# Shaping a nanobody against an ABM domain-containing protein

Our starting design was a 116-residue nanobody with no reliably predicted position on its target, an ABM domain-containing protein from a Pseudomonadales bacterium. Nothing was measured in a lab: every structure and every effect was computed.

Target sequence: MYKVLVILKVANFDALKEFESKASELMSRYNGKIVKAFETVRNSNGTGEEVHLIEFQDENCFKNYRSDLWHTENKKLRDLAISETEIILNSREKTYP

Starting nanobody: EVQLVESGGGLVQAGGSLRLFCAASGFTVSDYSIAWLRQAPGKRREWVALIYEDGDTRYADSVKDRFTISRDNAKNTVSLQMNSLKPEDTAIYFCARDEWFGPDLWGQGTQVTVSS

Predicted structure:
């Protein structure tokens, strides 16, 4: 599995819910999914942060998802929902005793 | 100022070749995924070729084995070599910088016309 961490600065949580619903559907076409989603900050003005662990079958699947023109077509909704994105590629899960 | 400028378009006979160039200013091309897309009249924009930050490349099935995307880091450019051109390759060709999930910077486009 190819694991990617996505750190999102959230501009609008309602818009994020709509966006991620659509993005999850596209991810599944490329053998990907959101494995975990953590709300890490929620500010009183409706902004915040989330951290997502997403997985794809392999790196090729992630690259194909990344390059889909759907992202261009949905950029307005994405920009309403998300103000910043940080991507950490090829993450590995660890366990501590 | 951050921009992309395409060049190299023109009129070419079917079966011919053409090389497009995408010059970047204000950023380093190897830090981003750079794509070529095209749009024919009355059609949706479609991707053609990509070069990822690590140098890996992808092509649309319709252009595979005929088109080659490459990057020149010293000149801060990306190019598209187009061989065995067909009339259906006629379009405005755009280069775009891809900031993860979608393009965030576009060039103005260069016209490619393939006559039969």
């Amino acid at each position: 599995m190819y694991k990617v961490l996505v750190i999102l600065k959230v501009a609008n949580f309602d818009a994020l819910k709509e966006f991620e619903s659509k993005a999850s559907e596209l991810m599944s076409r490329y053998n990907g999914k959101i494995v975990k989603a953590f709300e890490t900050v929620r500010n009183s003005n409706g902004t915040g942060e989330e951290v997502h662990l997403i997985e794809f079958q392999d790196e090729n699947c992630f690259k194909n998802y990344r390059s889909d023109l759907w992202h261009t077509e949905n950029k307005k909704l994405r920009d309403l929902a998300i103000s910043e994105t940080e991507i950490i590629l090829n993450s590995r899960e660890k366990t501590y005793p | 100022e951050v921009q992309l400028v395409e060049s190299g378009g023109g009129l070419v006979q079917a079966g011919g070749s053409l090389r497009l160039f995408c010059a970047a200013s204000g950023f380093t091309v190897s830090d981003y995924s750079i794509a070529w897309l095209r749009q024919a009249p009355g059609k949706r924009r479609e991707w053609v070729a990509l070069i990822y930050e690590d140098g890996d490349t992808r092509y649309a099935d319709s252009v595979k084995d005929r088109f080659t995307i490459s990057r020149d880091n010293a000149k801060n450019t990306v190019s598209l070599q187009m061989n065995s051109l067909k009339p259906e390759d006629t379009a405005i060709y755009f280069c775009a910088r891809d900031e993860w999930f979608g393009p965030d910077l576009w060039g103005q486009g260069t016209q490619v016309t393939v006559s039969s």

Residues are numbered sequentially along each chain, without an antibody numbering scheme. All substitutions were in the nanobody, and each candidate was built from the best design so far and compared with it.

## 1. Positions 52 and 101

We begin with p.Tyr52Ile in CDR2 and p.Phe101Ile in CDR3, whose joint predicted effect was negative. Two aromatic rings became branched aliphatic groups, but neither design had a dependable pose, so contacts could not explain the decline.

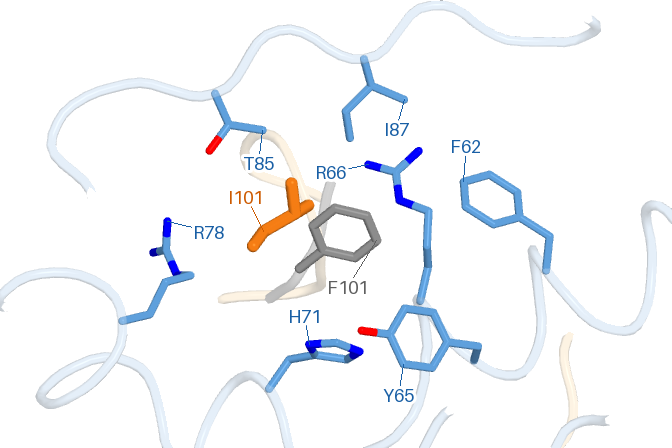
The p.Phe101Ile site near target Phe62, Tyr65 and Ile87, with the old side chain gray, the new one orange and target residues blue. Each close-up shows one of several predicted models, with close polar atoms joined by dashes; the text goes by what most predictions agree on, which may be fewer bonds.

## 2. Position 100

With p.Trp100Leu in CDR3, predicted affinity fell. Leucine offers less surface than tryptophan, though with both placements uncertain, no particular contact could be blamed. We kept the starting design.

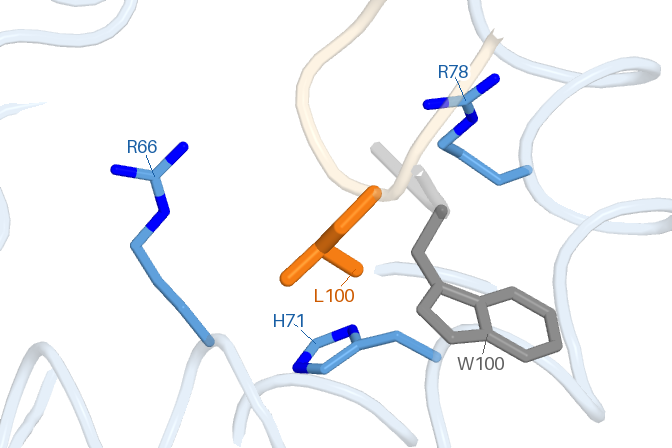
The p.Trp100Leu site with target Arg66, His71 and Arg78, the old binder laid onto the new pose.

## 3. Positions 33 and 52

Combining p.Ser33Pro in CDR1 with p.Tyr52Phe in CDR2 raised predicted affinity. A credible pose appeared, with Pro33 grazing the target's Arg66 and Phe52 resting against its Lys63 and Arg66.

Proline restricts a loop's motion, and a phenyl ring can lie along the carbon stems of basic side chains. Either might have helped, and both were carried forward.

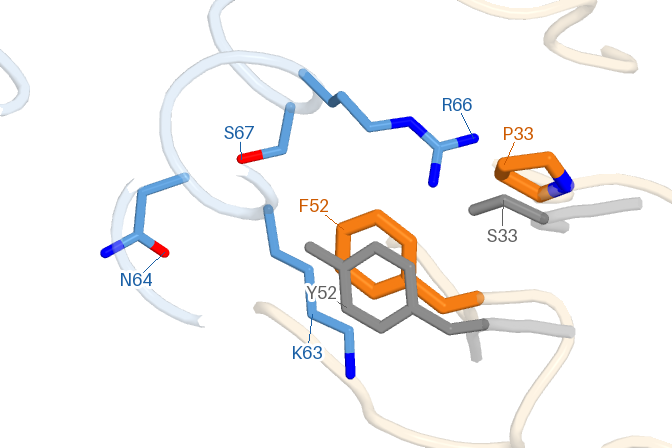
The p.Tyr52Phe and p.Ser33Pro sites with target Lys63, Asn64, Arg66 and Ser67.

## 4. Positions 56 and 98

The predicted effect of p.Asp56Gly in CDR2 with p.Asp98Glu in CDR3 was negative. Asp56 had formed a salt bridge with the target's Lys63, while Asp98 had only brushed its Arg66. Now the pose became uncertain. Glycine cannot make that bridge, a plausible cost, but the longer acid at 98 may also have mattered.

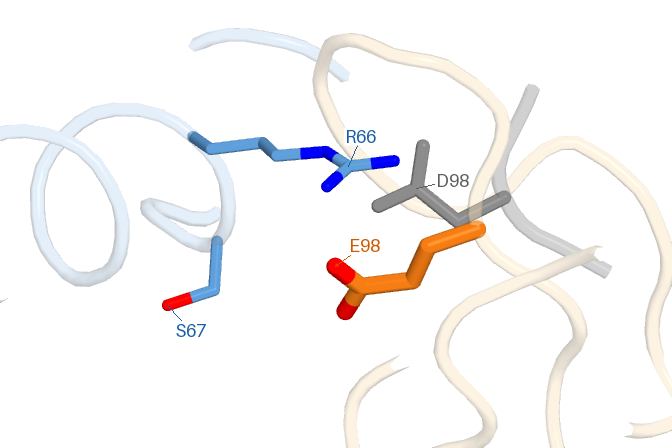
The p.Asp98Glu site with target Arg66 and Ser67.

## 5. Position 103

Next came p.Pro103Arg in CDR3, which left predicted affinity essentially unchanged. Proline had packed against the target's Thr72, and arginine hydrogen-bonded to it instead, while the nanobody's Trp100 lost contact with target Phe62. Gain and loss may have cancelled, and proline stayed.

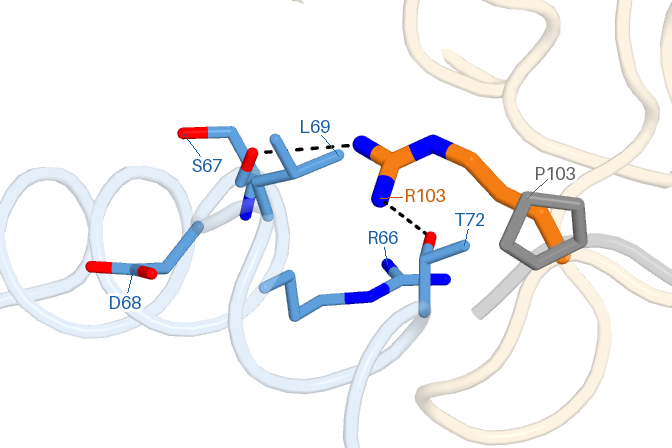
The p.Pro103Arg site with target residues including Leu69 and Thr72.

## 6. Position 103

At the same spot, p.Pro103Val had a positive predicted effect. Proline's packing on the target's Thr72 gave way to a backbone hydrogen bond, although the nanobody's Phe101 lost contact with target Tyr65 and His71.

Arginine had also bonded to Thr72, so a hydrogen bond alone was apparently insufficient. Perhaps a compact side chain with a backbone freer than proline's fitted better. Val103 joined the best design so far.

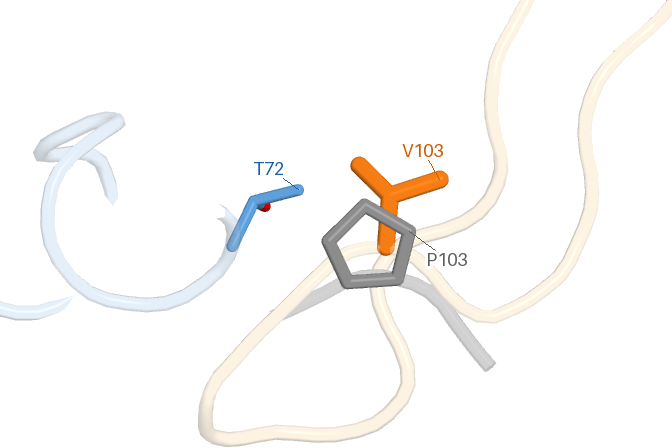
The p.Pro103Val site with target Thr72.

## 7. Position 52

Predicted affinity fell sharply with p.Phe52His in CDR2. Phenylalanine had covered the target's Lys63 and Arg66, whereas histidine reached only Lys63.

Other contacts shifted too. The nanobody's Arg58 gave up a hydrogen bond to target Asn60 for one to Ser67 and packed on Asn64, while its Phe101 regained target Tyr65. These gains did not compensate, suggesting that the smaller, more polar ring was a poor partner for those long side chains.

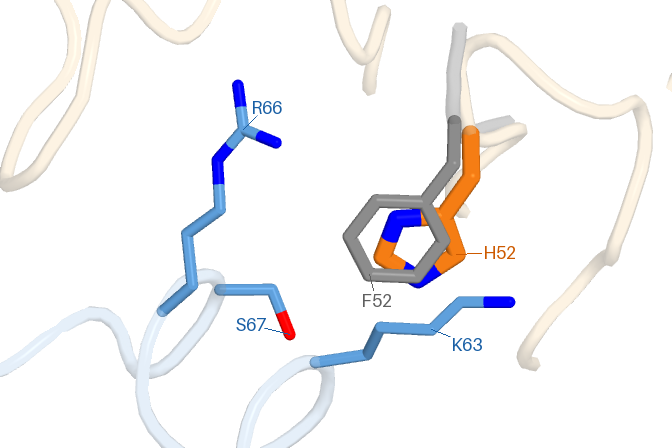
The p.Phe52His site with target Lys63, Arg66 and Ser67.

## 8. Positions 54 and 56

For p.Asp54Glu with p.Asp56Tyr, both in CDR2, the predicted effect was strongly negative. Each aspartate had formed a salt bridge with the target's Lys63, though Asp54 also sat near the like-charged target Glu59. No trustworthy pose remained. Lengthening one acid and replacing the other with a bulky ring may have disrupted the charge pairing, but their shares could not be separated.

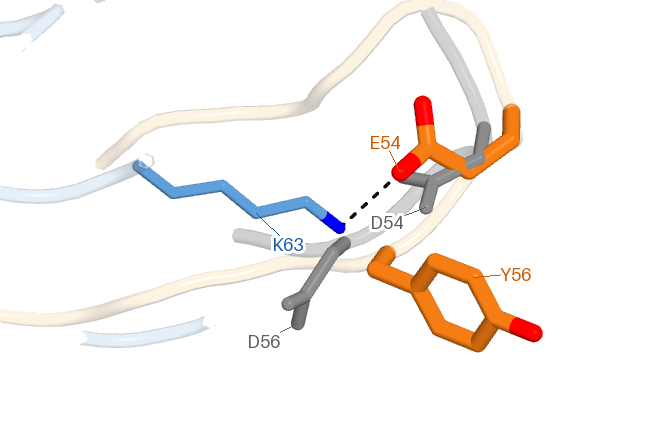
The p.Asp54Glu and p.Asp56Tyr sites with target Lys63.

## 9. Positions 52 and 101

Pairing p.Phe52Trp in CDR2 with p.Phe101Leu in CDR3 brought a large fall in predicted affinity. Phe52 had lain against the target's Lys63 and Arg66, and Phe101 against its Arg78, Thr85 and Ile87. The candidate could not be placed reliably. Both new residues were hydrophobic, so size or shape at either site may have been the problem.

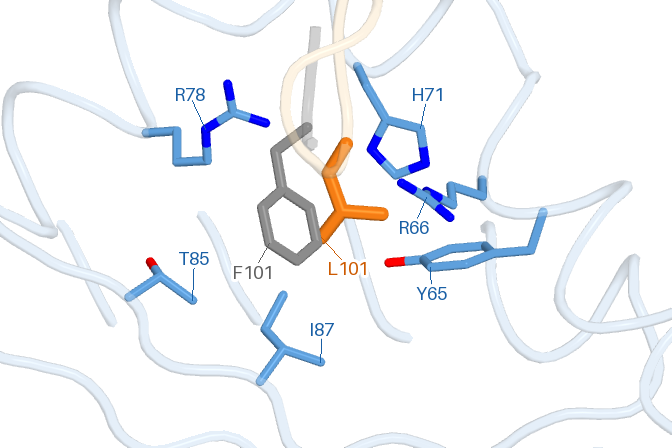
The p.Phe101Leu site with target residues including Arg78, Thr85 and Ile87.

## 10. Position 50

The substitution p.Leu50Tyr in CDR2 produced a large rise in predicted affinity. Like leucine, tyrosine packed against the target's Ser67. The visible gain came in CDR3, where Phe101 picked up target Phe62, Tyr65 and Arg66.

The broader side chain may have seated the nanobody so that another loop fitted better, a reason to inspect the whole interface after any substitution. This candidate became the best design so far.

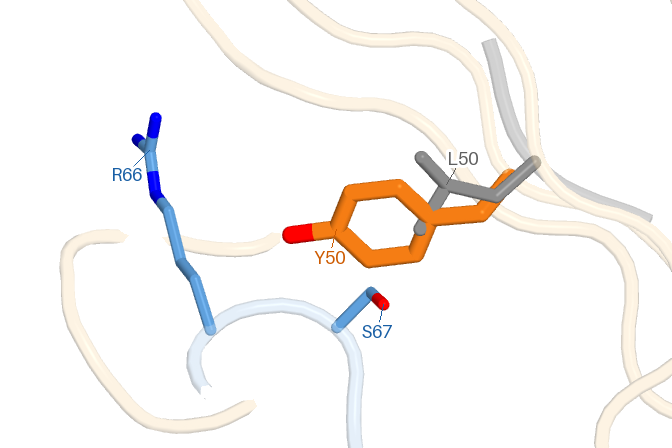
The p.Leu50Tyr site with target Arg66 and Ser67.

## 11. Position 58

With p.Arg58Leu in CDR2, the predicted effect was negative. Arginine had hydrogen-bonded to the target's Asn60 and Asn64 and leaned on its Lys63. Leucine kept only packing against Asn64, and the nanobody's framework residue Trp106 lost target Thr72. The two asparagines seemed to favor a long hydrogen-bond donor, a role leucine cannot fill.

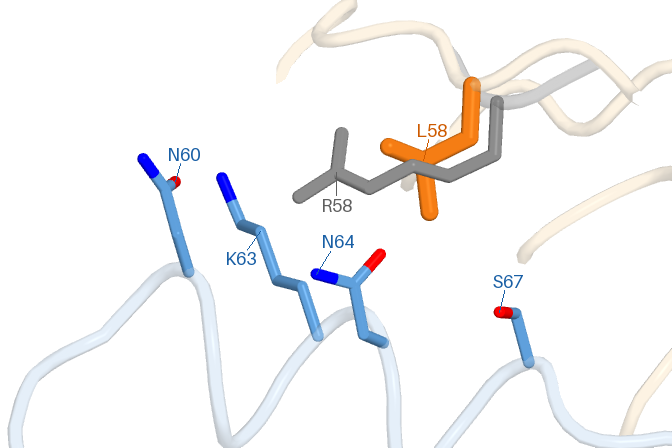
The p.Arg58Leu site with target Asn60, Lys63, Asn64 and Ser67.

## 12. Positions 58 and 102

Together, p.Arg58Tyr in CDR2 and p.Gly102Leu in CDR3 lowered predicted affinity steeply. Arg58 had bonded to the target's two asparagines, and Gly102 had lightly touched its His71, Thr72 and Lys75. The new pose was unreliable. Losing arginine's bonds or crowding the space beside glycine could each have contributed.

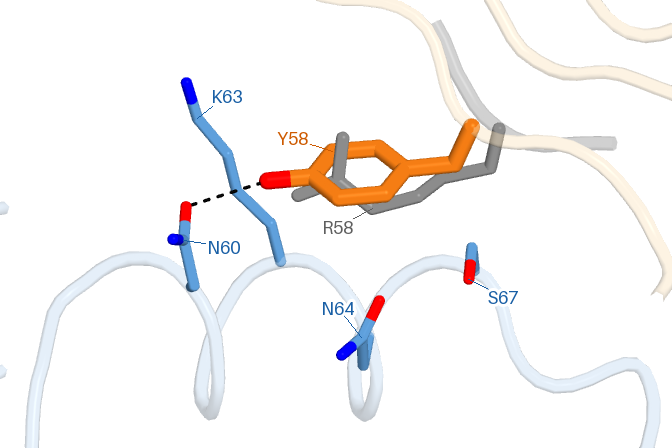
The p.Arg58Tyr site with target Asn60, Lys63, Asn64 and Ser67.

## 13. Position 101

Predicted affinity fell with p.Phe101Trp in CDR3. Phenylalanine had nestled among the target's Phe62, Tyr65, Arg66, His71, Arg78 and Ile87. Tryptophan touched Arg78, Thr85 and Ile87 but missed the aromatic residues, perhaps because it was too large to settle among them.

The nanobody's Trp106 also lost target Thr72. Its Asp54 no longer sat near target Glu59, but that relief was evidently not enough.

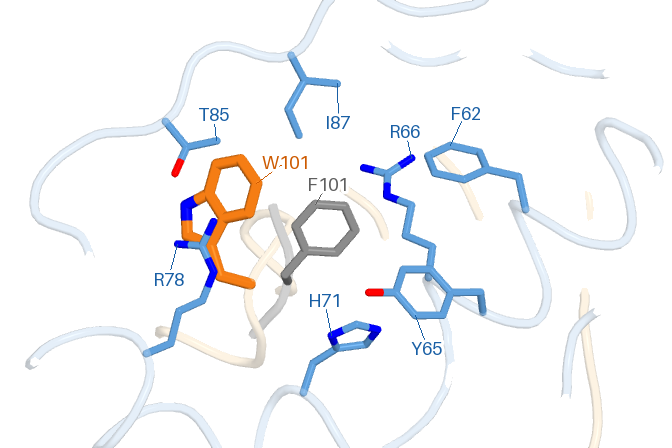
The p.Phe101Trp site with target residues including Phe62, Tyr65, Arg78 and Ile87.

## 14. Position 50

The predicted effect of p.Tyr50Ile in CDR2 was strongly negative. Where tyrosine had packed against the target's Ser67, isoleucine scarcely reached it, and the nanobody's Val103 and Trp106 both lost their packing on target Thr72. With leucine also inferior here, tyrosine's ring, its hydroxyl or both seemed to support the wider fit.

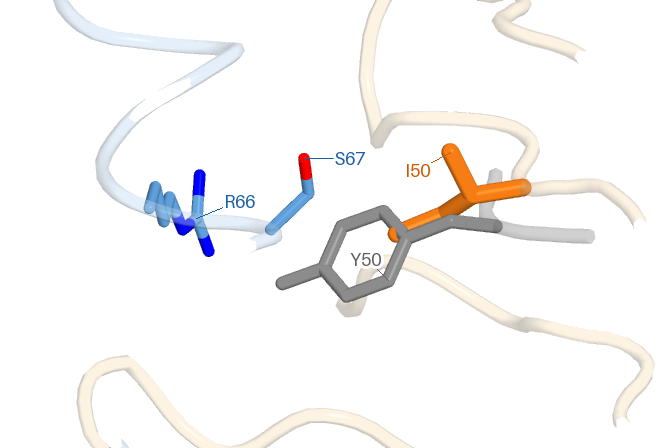
The p.Tyr50Ile site with target Arg66 and Ser67.

## 15. Position 101

Introducing p.Phe101His in CDR3 reduced predicted affinity. Histidine hydrogen-bonded to the target's Arg78 and packed on it and Thr85, but lacked phenylalanine's contacts with the aromatic cluster and Ile87. Target Arg66 gained the nanobody's Phe52 but lost its Pro33, and Trp106 again left target Thr72. A polar bond apparently could not replace broad nonpolar packing.

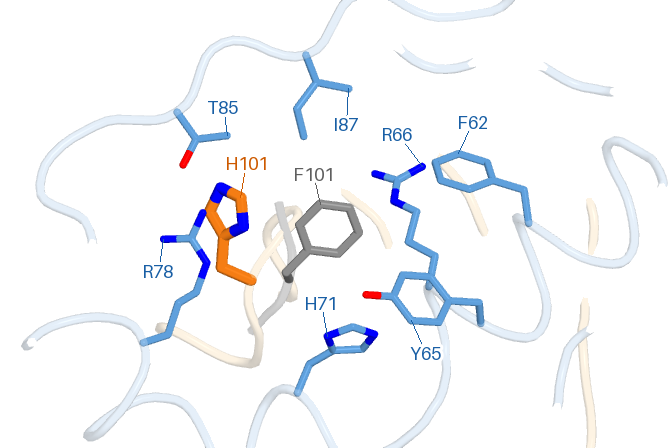
The p.Phe101His site with target residues including Phe62, Tyr65, Arg78 and Thr85.

## 16. Position 101

For p.Phe101Asp in CDR3, the predicted effect was negative. Aspartate formed salt bridges with the target's Lys75 and Arg78 but came close to its negatively charged Asp79. Of phenylalanine's packing partners only Arg78 remained, and the nanobody's Trp106 lost target Thr72. Filling this site seemed to matter more than matching nearby charges.

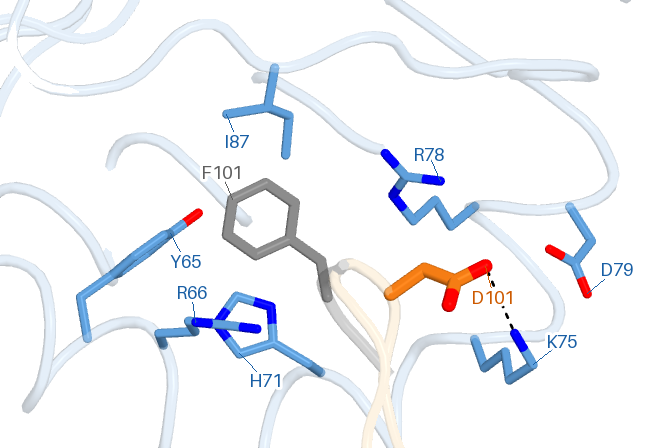
The p.Phe101Asp site with target residues including Lys75, Arg78 and Asp79.

## 17. Positions 50 and 52

With p.Tyr50Ser and p.Phe52Ser in CDR2, predicted affinity fell substantially. The rings had rested on the target's Ser67 and Lys63, respectively, and with serines there was no convincing pose. Losing so much packing surface was a likely cause, consistent with the earlier single substitutions at both positions.

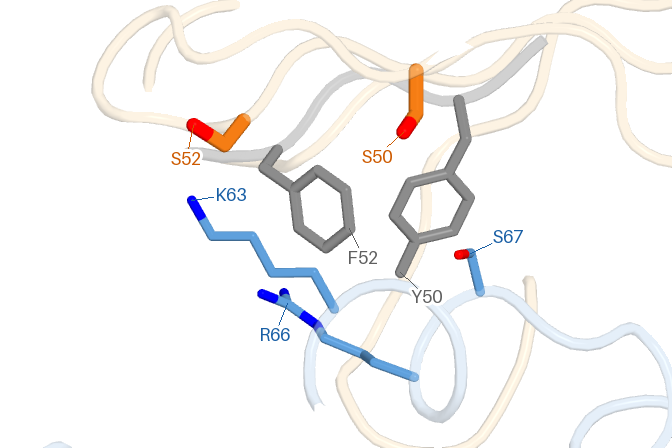
The p.Phe52Ser and p.Tyr50Ser sites with target Lys63, Arg66 and Ser67.

## What this target wants from a binder

The best design overall was candidate 10, carrying p.Ser33Pro, p.Leu50Tyr, p.Tyr52Phe and p.Pro103Val. Its predicted affinity was far above that of the start, and its interface was confidently modelled on a mostly helical surface.

Final nanobody: EVQLVESGGGLVQAGGSLRLFCAASGFTVSDYPIAWLRQAPGKRREWVAYIFEDGDTRYADSVKDRFTISRDNAKNTVSLQMNSLKPEDTAIYFCARDEWFGVDLWGQGTQVTVSS

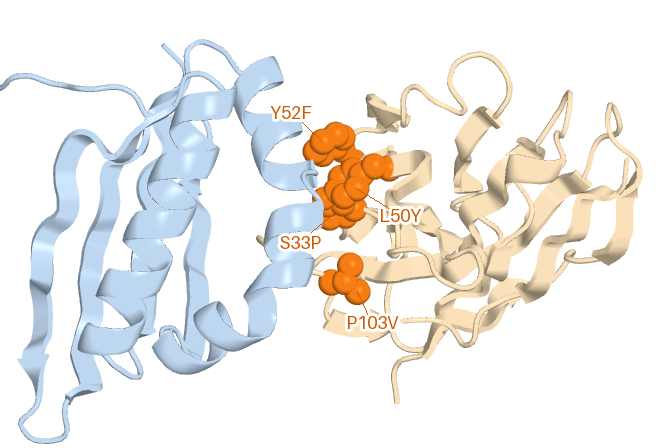
The whole final complex, with the target pale blue, the binder pale orange and side chains that differ from the start as orange spheres.

In CDR3, the predictions favored phenylalanine at 101, among the target's Phe62, Tyr65 and His71 and reaching strand residue Ile87. Beside it, Trp100 covered target Phe62, Arg66, Ile87 and Leu89. Compact valine at 103 met target Thr72, as did the framework's Trp106.

In CDR2, they favored tyrosine at 50 against target Ser67, phenylalanine at 52 against target Lys63, and arginine at 58 bonding to target Asn60 and Asn64. The nanobody's Asp54 and Asp56 both paired with Lys63, though they were only changed in double substitutions. Its Pro33 and Glu53 met target Arg66 and its Arg44 paired with target Glu73, but none of these three was tested alone.

The predictions argued against bulkier or polar residues at 101, aliphatic ones at 50, histidine at 52 and leucine at 58. Overall, they favored well-fitted aromatic rings supported by charge pairs and hydrogen bonds, and disfavored trading that packing for an extra polar contact.